The target is a 4Fe-4S single cluster protein from the Terrabacteria group.

Target sequence, possibly one domain of the protein: MSAGGTALHVDWTRCRGRGLCTELFAERLARDEWGYPIARDGSGTRDVPVLPGERDAAADAVAMCPLQALRLVER

Starting minibinder sequence: PSPDDIIRLVANGDEDKARRLAEENIDELEDAIEKSAKEIRRLKLAGESKRKIARAKRIGFMLVKIMREIMAQ

Folding the sequences together gives this model.
């Protein structure tokens, strides 16, 4: 049975480019030239897919963002 | 003051002192949050115990809580 997808939503209007989330969720996130988190696969999407085994790392990135620029969304 | 001073106060349970120090030293609080995030990742990569990682997370989450409270003022 296919589970619904989890994604990490990045709200770039709230982000200040500190790069903390890329440190905590390096499997899926990289920093662009301004320090903002982007999908490592180069898709440019604001909804970065999170595999079930990656949920802990994604949740830590959400919890450690003082600007609340990240949130987990279920699809 | 240094980011380590704020981290030490949080680690010792001195939330009120940590908040007061952070309110006067926002750049150091930001650095403390970054340092805490790096420490959490270091412990995970090193394969440290879940208990040790959880302690580091509690410190980092408190630092973020303090920052959010300051920004809400």
């Amino acid at each position: 049975m296919s589970a619904g997808g989890t994604a990490l939503h990045v709200d770039w209007t709230r982000c200040r480019g500190r790069g903390l989330c890329t440190e905590l969720f390096a499997e899926r996130l990289a920093r662009d030239e301004w320090g903002y988190p982007i999908a490592r696969d180069g898709s440019g999407t604001r909804d970065v897919p999170v595999l079930p085994g990656e949920r802990d790392a994604a949740a830590d990135a959400v919890a450690m963002c003082p600007l609340q620029a990240l949130r987990l969304v279920e699809r | 003051p240094s980011p380590d001073d704020i981290i030490r106060l949080v680690a010792n349970g001195d939330e009120d002192k940590a908040r007061r120090l952070a309110e006067e030293n926002i750049d150091e609080l930001e650095d403390a949050i970054e340092k805490s995030a790096k420490e959490i990742r270091r412990l995970k990569l090193a394969g440290e115990s879940k208990r040790k990682i959880a302690r580091a997370k509690r410190i980092g989450f408190m630092l973020v809580k303090i920052m959010r409270e300051i920004m809400a003022q």

All structures and effects on binding described here are computed rather than measured, and reflect how a structure prediction model judges the interface.

What does M71I, in the binder's helix 4, do to the starting design?

The mutant ranks about the same, so the starting design remains the parent, the best design so far. Binder M71 rests against target P66 and L67, while the shorter, branched isoleucine only grazes them. Close packing here seems to contribute little.

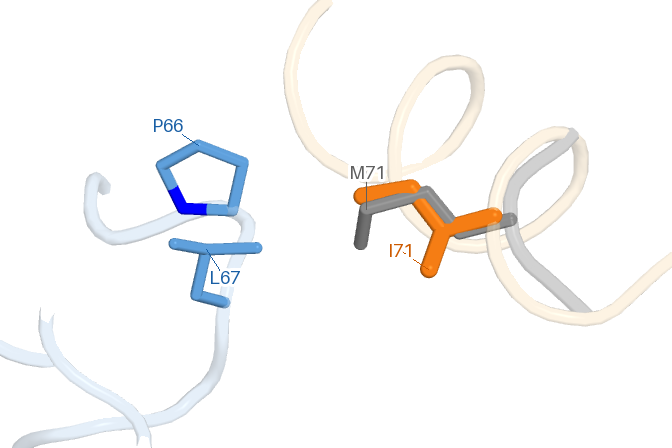
Binder change M71I beside target P66 and L67, with the old side chain in gray, the new one in orange and target residues in blue. Each close-up shows one of several predicted models, with close polar atoms joined by dashes; the text follows the consensus of the predictions, so the two can differ.

What happens with S36A and L43A, both in helix 3?

Predicted stability is essentially unchanged, and neither change is kept. Binder position 36 only brushes target M64 as either serine or alanine, and position 43 has no consistent target contact in either form. There is apparently little to lose by trimming them.

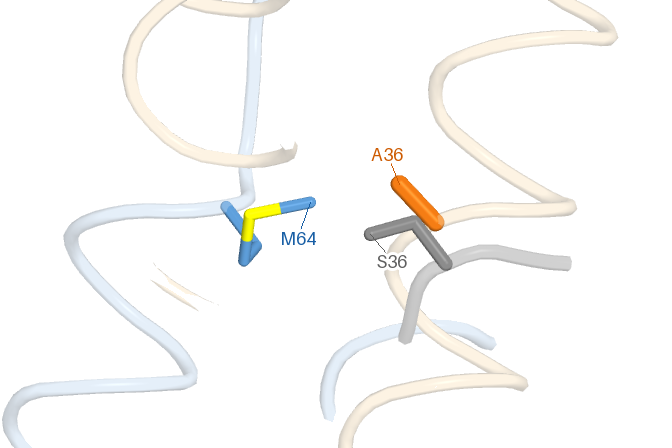
Binder change S36A near target M64.

How does helix 4 respond to G60F with R68L?

The pair brings a large predicted loss and is dropped. In the parent, binder R68 hydrogen-bonds to the backbone of target C65 and lies against P66 and Q68, while binder G60 just reaches target M64. The mutant cannot be placed reliably on the target. Leucine cannot make that side-chain hydrogen bond, and a ring in place of glycine may crowd the interface, so either could be responsible.

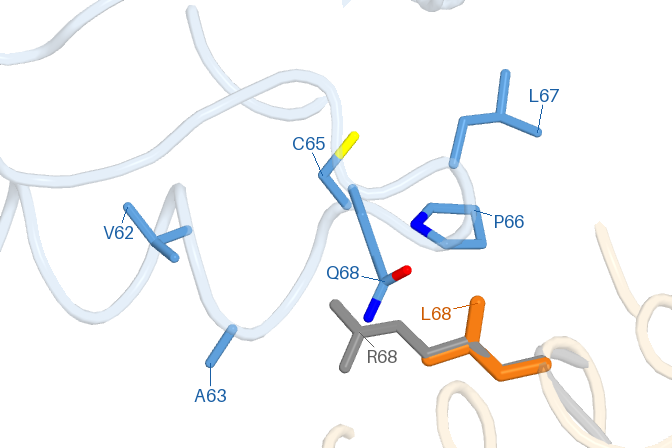
Binder change R68L, overlaid on the parent's pose, with target C65, P66, Q68 and their neighbors.

What about K44Y in helix 3 and K57D in helix 4?

This mutant ranks worse, and the parent stays. Binder K44 forms a salt bridge with target D60, and binder K57 with both D56 and D60. The mutant's binding geometry is uncertain, but removing two positive charges and adding a negative one probably suits this acidic patch poorly.

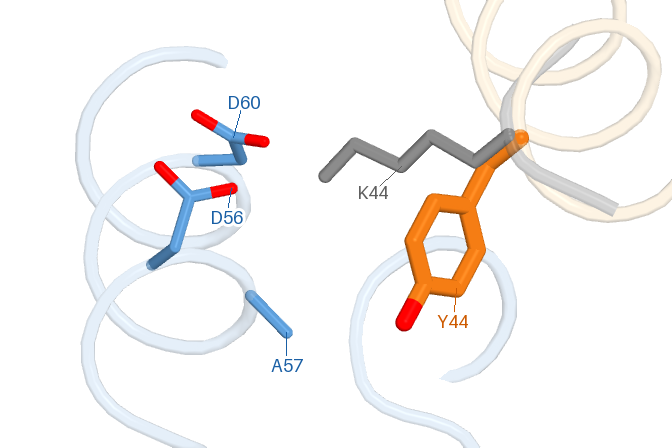
Binder change K44Y, overlaid on the parent's pose, with target D56, A57 and D60.

How do A37L in helix 3 and F61P in helix 4 fare?

They are predicted to destabilize the complex and are set aside. Binder F61 covers target A63 and M64, while binder A37 lightly touches target L20, L24 and M64. No dependable arrangement emerges for the mutant. Proline removes the aromatic ring and may distort the helix, and leucine may be too large for the alanine's space.

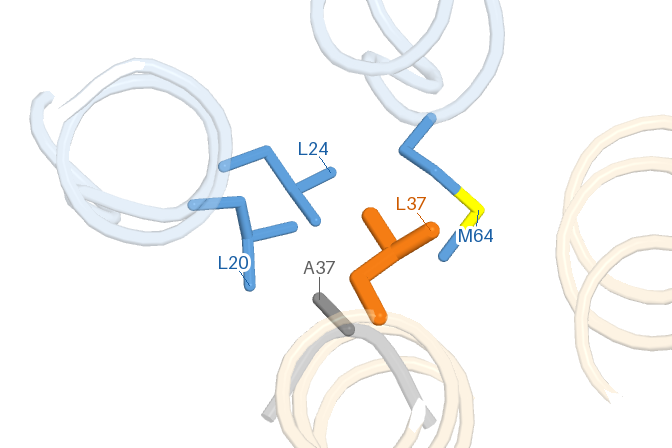
Binder change A37L, overlaid on the parent's pose, with target L20, L24 and M64.

What comes of pairing E34M with K38R in helix 3?

The ranking hardly moves, so the parent is retained. Binder E34 touches target L20, whereas methionine spreads across G19, L20 and E23. Binder R38 keeps the lysine's packing against target E23 and adds a salt bridge to it, and binder I33 settles against target L20. These added contacts do not translate into a predicted gain.

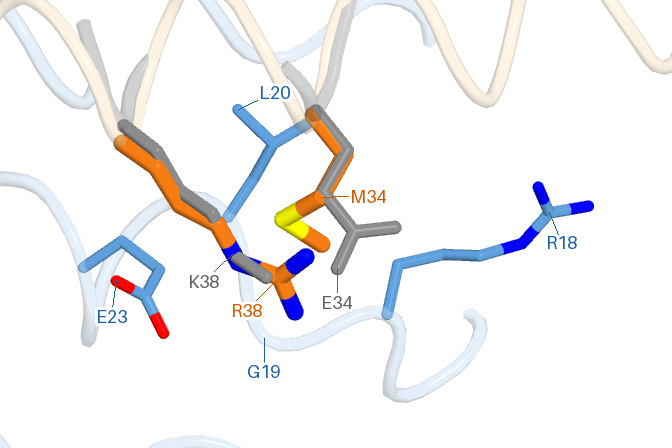
Binder changes E34M and K38R with target R18, G19, L20 and E23.

And I33L in helix 3 with L63A in helix 4?

This mutant ranks better and becomes the parent. Binder I33 only skims target L20 and M64, but leucine sits against L20, perhaps because its branching fits that surface better. Binder position 63 has no regular target contact before or after. Elsewhere, binder R68 gains a hydrogen bond to the backbone of target A63, binder E34 loses its packing against target L20, and binder R41 loses its hydrogen bond to the backbone of target E23. Neither change can be credited alone.

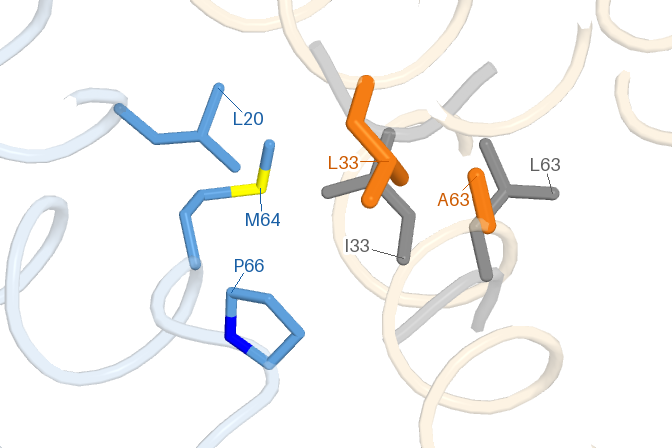
Binder changes I33L and L63A with target L20, M64 and P66.

What is the effect of K38M and I40K in helix 3?

They are predicted to destabilize the complex greatly and are not kept. In the parent, binder K38 lies along target E23 and binder I40 meets target L24. The mutant has no reliable placement. A charge facing the nonpolar L24 is a plausible cause, as is losing the positive charge beside E23.

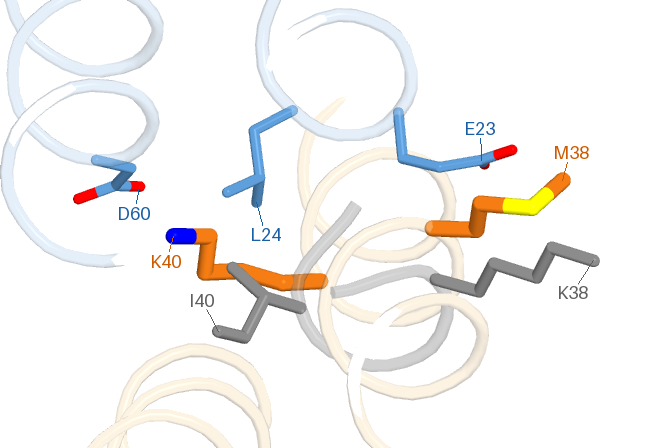
Binder changes I40K and K38M, overlaid on the parent's pose, with target E23, L24 and D60.

Where do L33T in helix 3 and V64A in helix 4 leave the design?

The result is a predicted loss, and the parent stands. Binder T33 trades packing against target L20 for a hydrogen bond to target R18. Binder V64 spans target M64 and P66, but alanine reaches only M64. Binder K44 and K57 also lose their salt bridges to target D56, and binder M71 its packing against target P66. New contacts of binder E34 with target L20 and binder F61 with target D60 apparently fail to compensate.

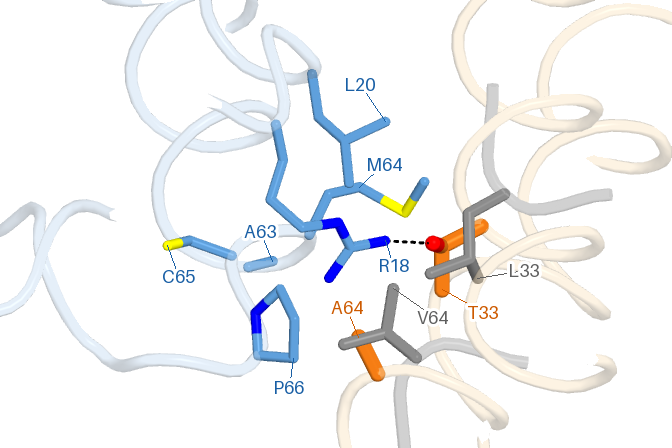
Binder changes V64A and L33T with target R18, L20, M64, P66 and their neighbors.

What follows from E30K in helix 3 and F61L in helix 4?

The mutant ranks worse and is discarded. Binder E30 forms a salt bridge with target R18, whereas lysine finds no lasting partner. Binder L61 still contacts target A63 and M64, and binder I40 gains contact with target M64. The lost charge pair is the more visible explanation, though the smaller side chain at binder position 61 may also matter.

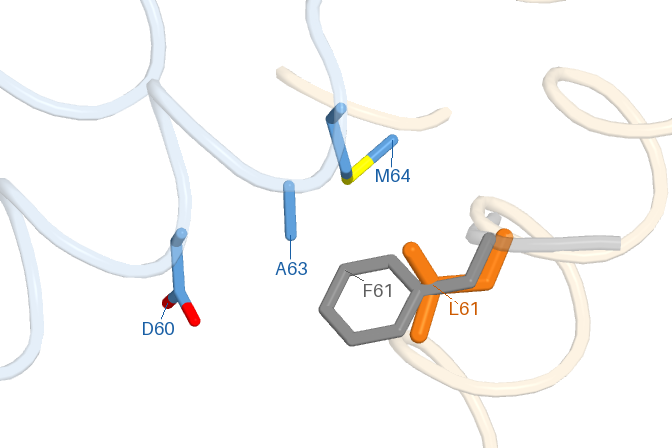
Binder change F61L with target D60, A63 and M64.

How does the complex take I40Q in helix 3 with K57I in helix 4?

The predicted loss is large, so neither is carried forward. The parent sets binder I40 against target L24 and pairs binder K57 with target D56 and D60. Where the mutant sits is unclear, but both changes look mismatched: a polar amide at a nonpolar contact, and a hydrocarbon at an acidic one.

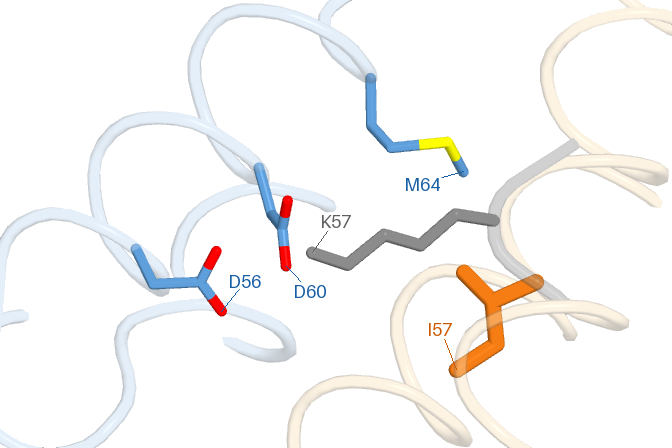
Binder change K57I, overlaid on the parent's pose, with target D56, D60 and M64.

What if helix 3 carries L33F and K38R?

It ranks far worse, leaving the parent in place. Binder L33 and K38 contact target L20 and E23 respectively, and the mutant's contacts cannot be assigned with confidence. Since K38R is tolerated alongside E34M in the starting design, suspicion falls on the phenylalanine, which may be too bulky here.

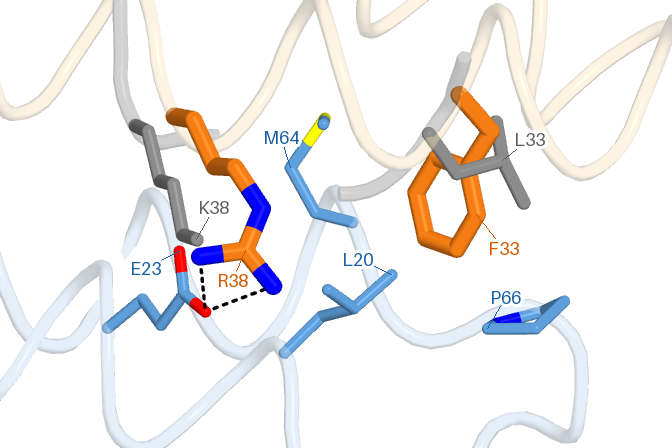
Binder changes L33F and K38R with target L20, E23, M64 and P66.

What do L33R in helix 3 and R68W in helix 4 do together?

They are predicted to destabilize the complex severely and are dropped. The mutant yields no trustworthy binding geometry. Arginine puts a charge where binder L33 meets target L20, and tryptophan is unlikely to reproduce the hydrogen bonds from binder R68 to the backbone of target A63 and C65. Either could account for the loss.

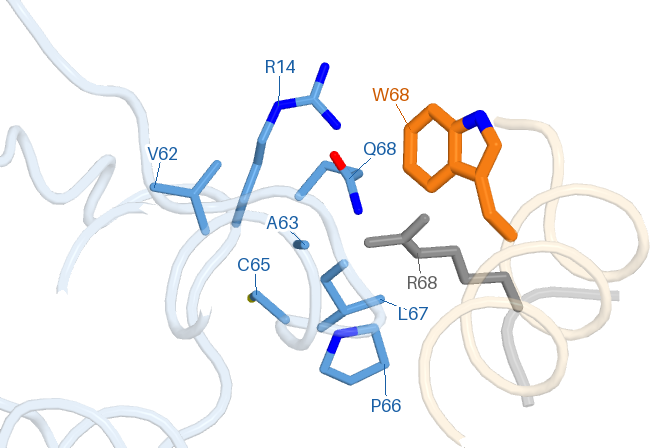
Binder change R68W with target A63, C65, P66, Q68 and nearby residues.

What does L9A in helix 1 do on its own?

It is predicted to stabilize the complex, and this mutant becomes the parent. Neither leucine nor alanine at binder position 9 makes sustained contact with the target, so the contacts do not explain the gain. An effect on how the binder's own helices settle is possible.

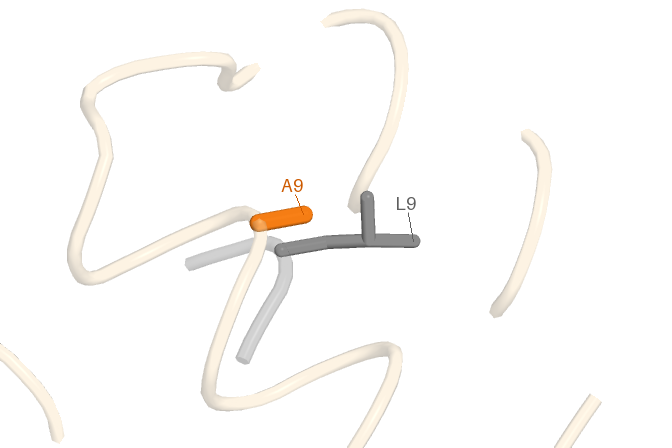
Binder change L9A, with no target residue close enough to be drawn.

How about E34M in helix 3 with M67E in helix 4?

The pair gives a large predicted gain, and both enter the parent. Binder E34 sits near the like charge of target E23, and methionine replaces that likely repulsion with packing against L20 and E23. Binder M67 only grazes target P66, whereas glutamate lies against it and forms a salt bridge with target R18. The earlier neutral result for E34M with K38R hints that M67E matters more, though neither is tested alone.

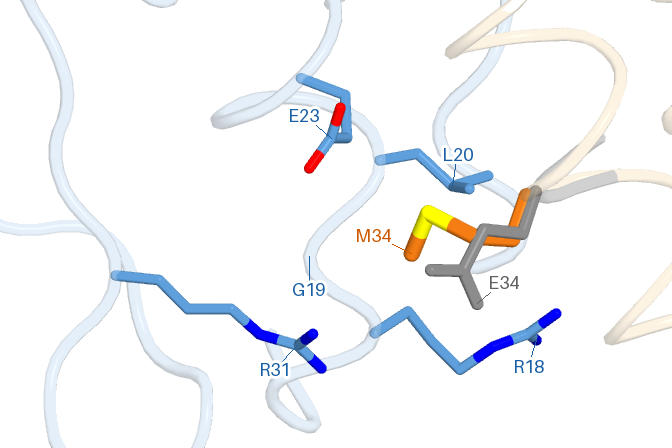
Binder change E34M with target R18, G19, L20, E23 and R31.

What results from E30M in helix 3 and E67L in helix 4?

This mutant ranks far worse and is not kept. Binder M30 still leans on target R18, binder L67 still touches target P66, and binder I40 gains contact with target M64. Both salt bridges to target R18 disappear, however, which suggests that packing cannot substitute for negative charge here.

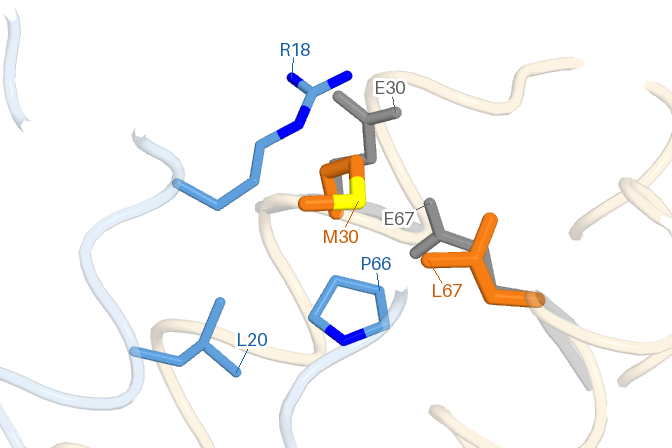
Binder changes E30M and E67L with target R18, L20 and P66.

How does R41L in helix 3 compare with the parent?

It ranks about level, and the parent keeps its arginine. Binder R41 makes only glancing contact with target E23, L24, A26 and E27, and leucine does likewise with E23 and A26. Despite the nearby acids, this positive charge appears dispensable.

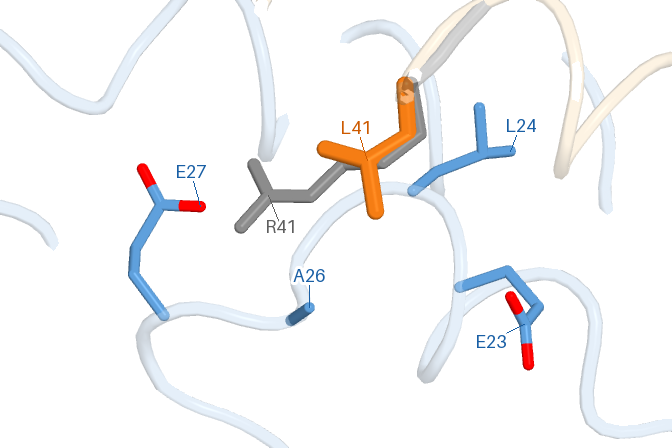
Binder change R41L with target E23, L24, A26 and E27.

What happens when helix 4 takes K50A and E67M?

A large loss is predicted, and the parent stays. Binder position 50 has no persistent target contact in either form. Binder M67 keeps the packing against target P66 but loses the salt bridge to target R18, and binder E30 stops packing against that arginine. This points to the charge of binder E67, although an indirect effect of K50A cannot be excluded.

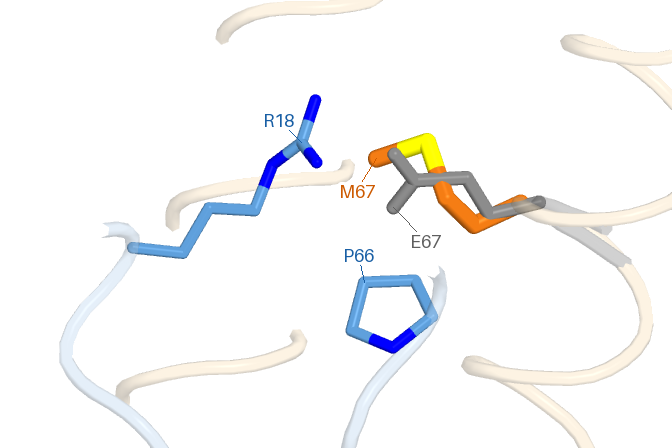
Binder change E67M with target R18 and P66.

Which design ranks best overall?

It is the one carrying L9A, I33L, E34M, L63A and M67E. It ranks far better than the start, and its interface is predicted with confidence.

Its sequence: PSPDDIIRAVANGDEDKARRLAEENIDELEDALMKSAKEIRRLKLAGESKRKIARAKRIGFMAVKIEREIMAQ

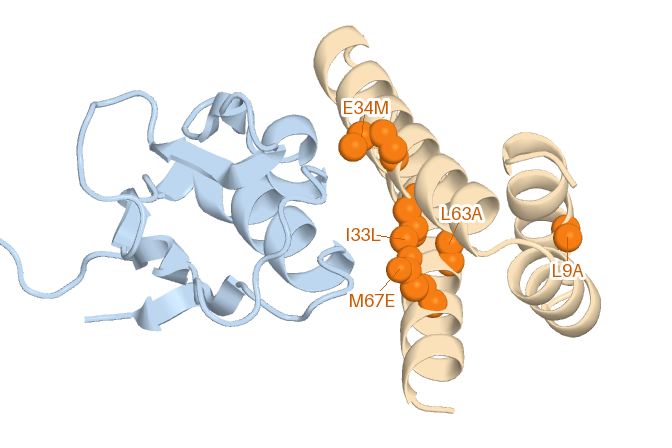
The whole final complex, with the target in pale blue, the binder in pale orange and side chains that differ from the start as orange spheres.

What does this target want from a binder?

The predictions favor nonpolar packing from helices 3 and 4, supported by complementary charges. Binder L33 and M34 cover target L20, binder A37 and I40 meet target L24, and binder M34 and K38 lie against target E23. Binder F61 and V64 together cover target A63, M64 and P66.

They also favor acidic side chains at binder positions 30 and 67 for target R18, lysines at binder positions 44 and 57 for target D56 and D60, and arginine at binder position 68 for the backbone of target A63 and C65. Binder positions 36, 41, 43 and 71 tolerate the changes tried.

Because the losses all come from paired changes, the warnings are inferences. On the binder, the predictions argue against removing or reversing those charges, putting polar side chains at 33 or 40, adding bulk at 33, 37 or 60, shrinking 61 or 64, and placing proline within helix 4.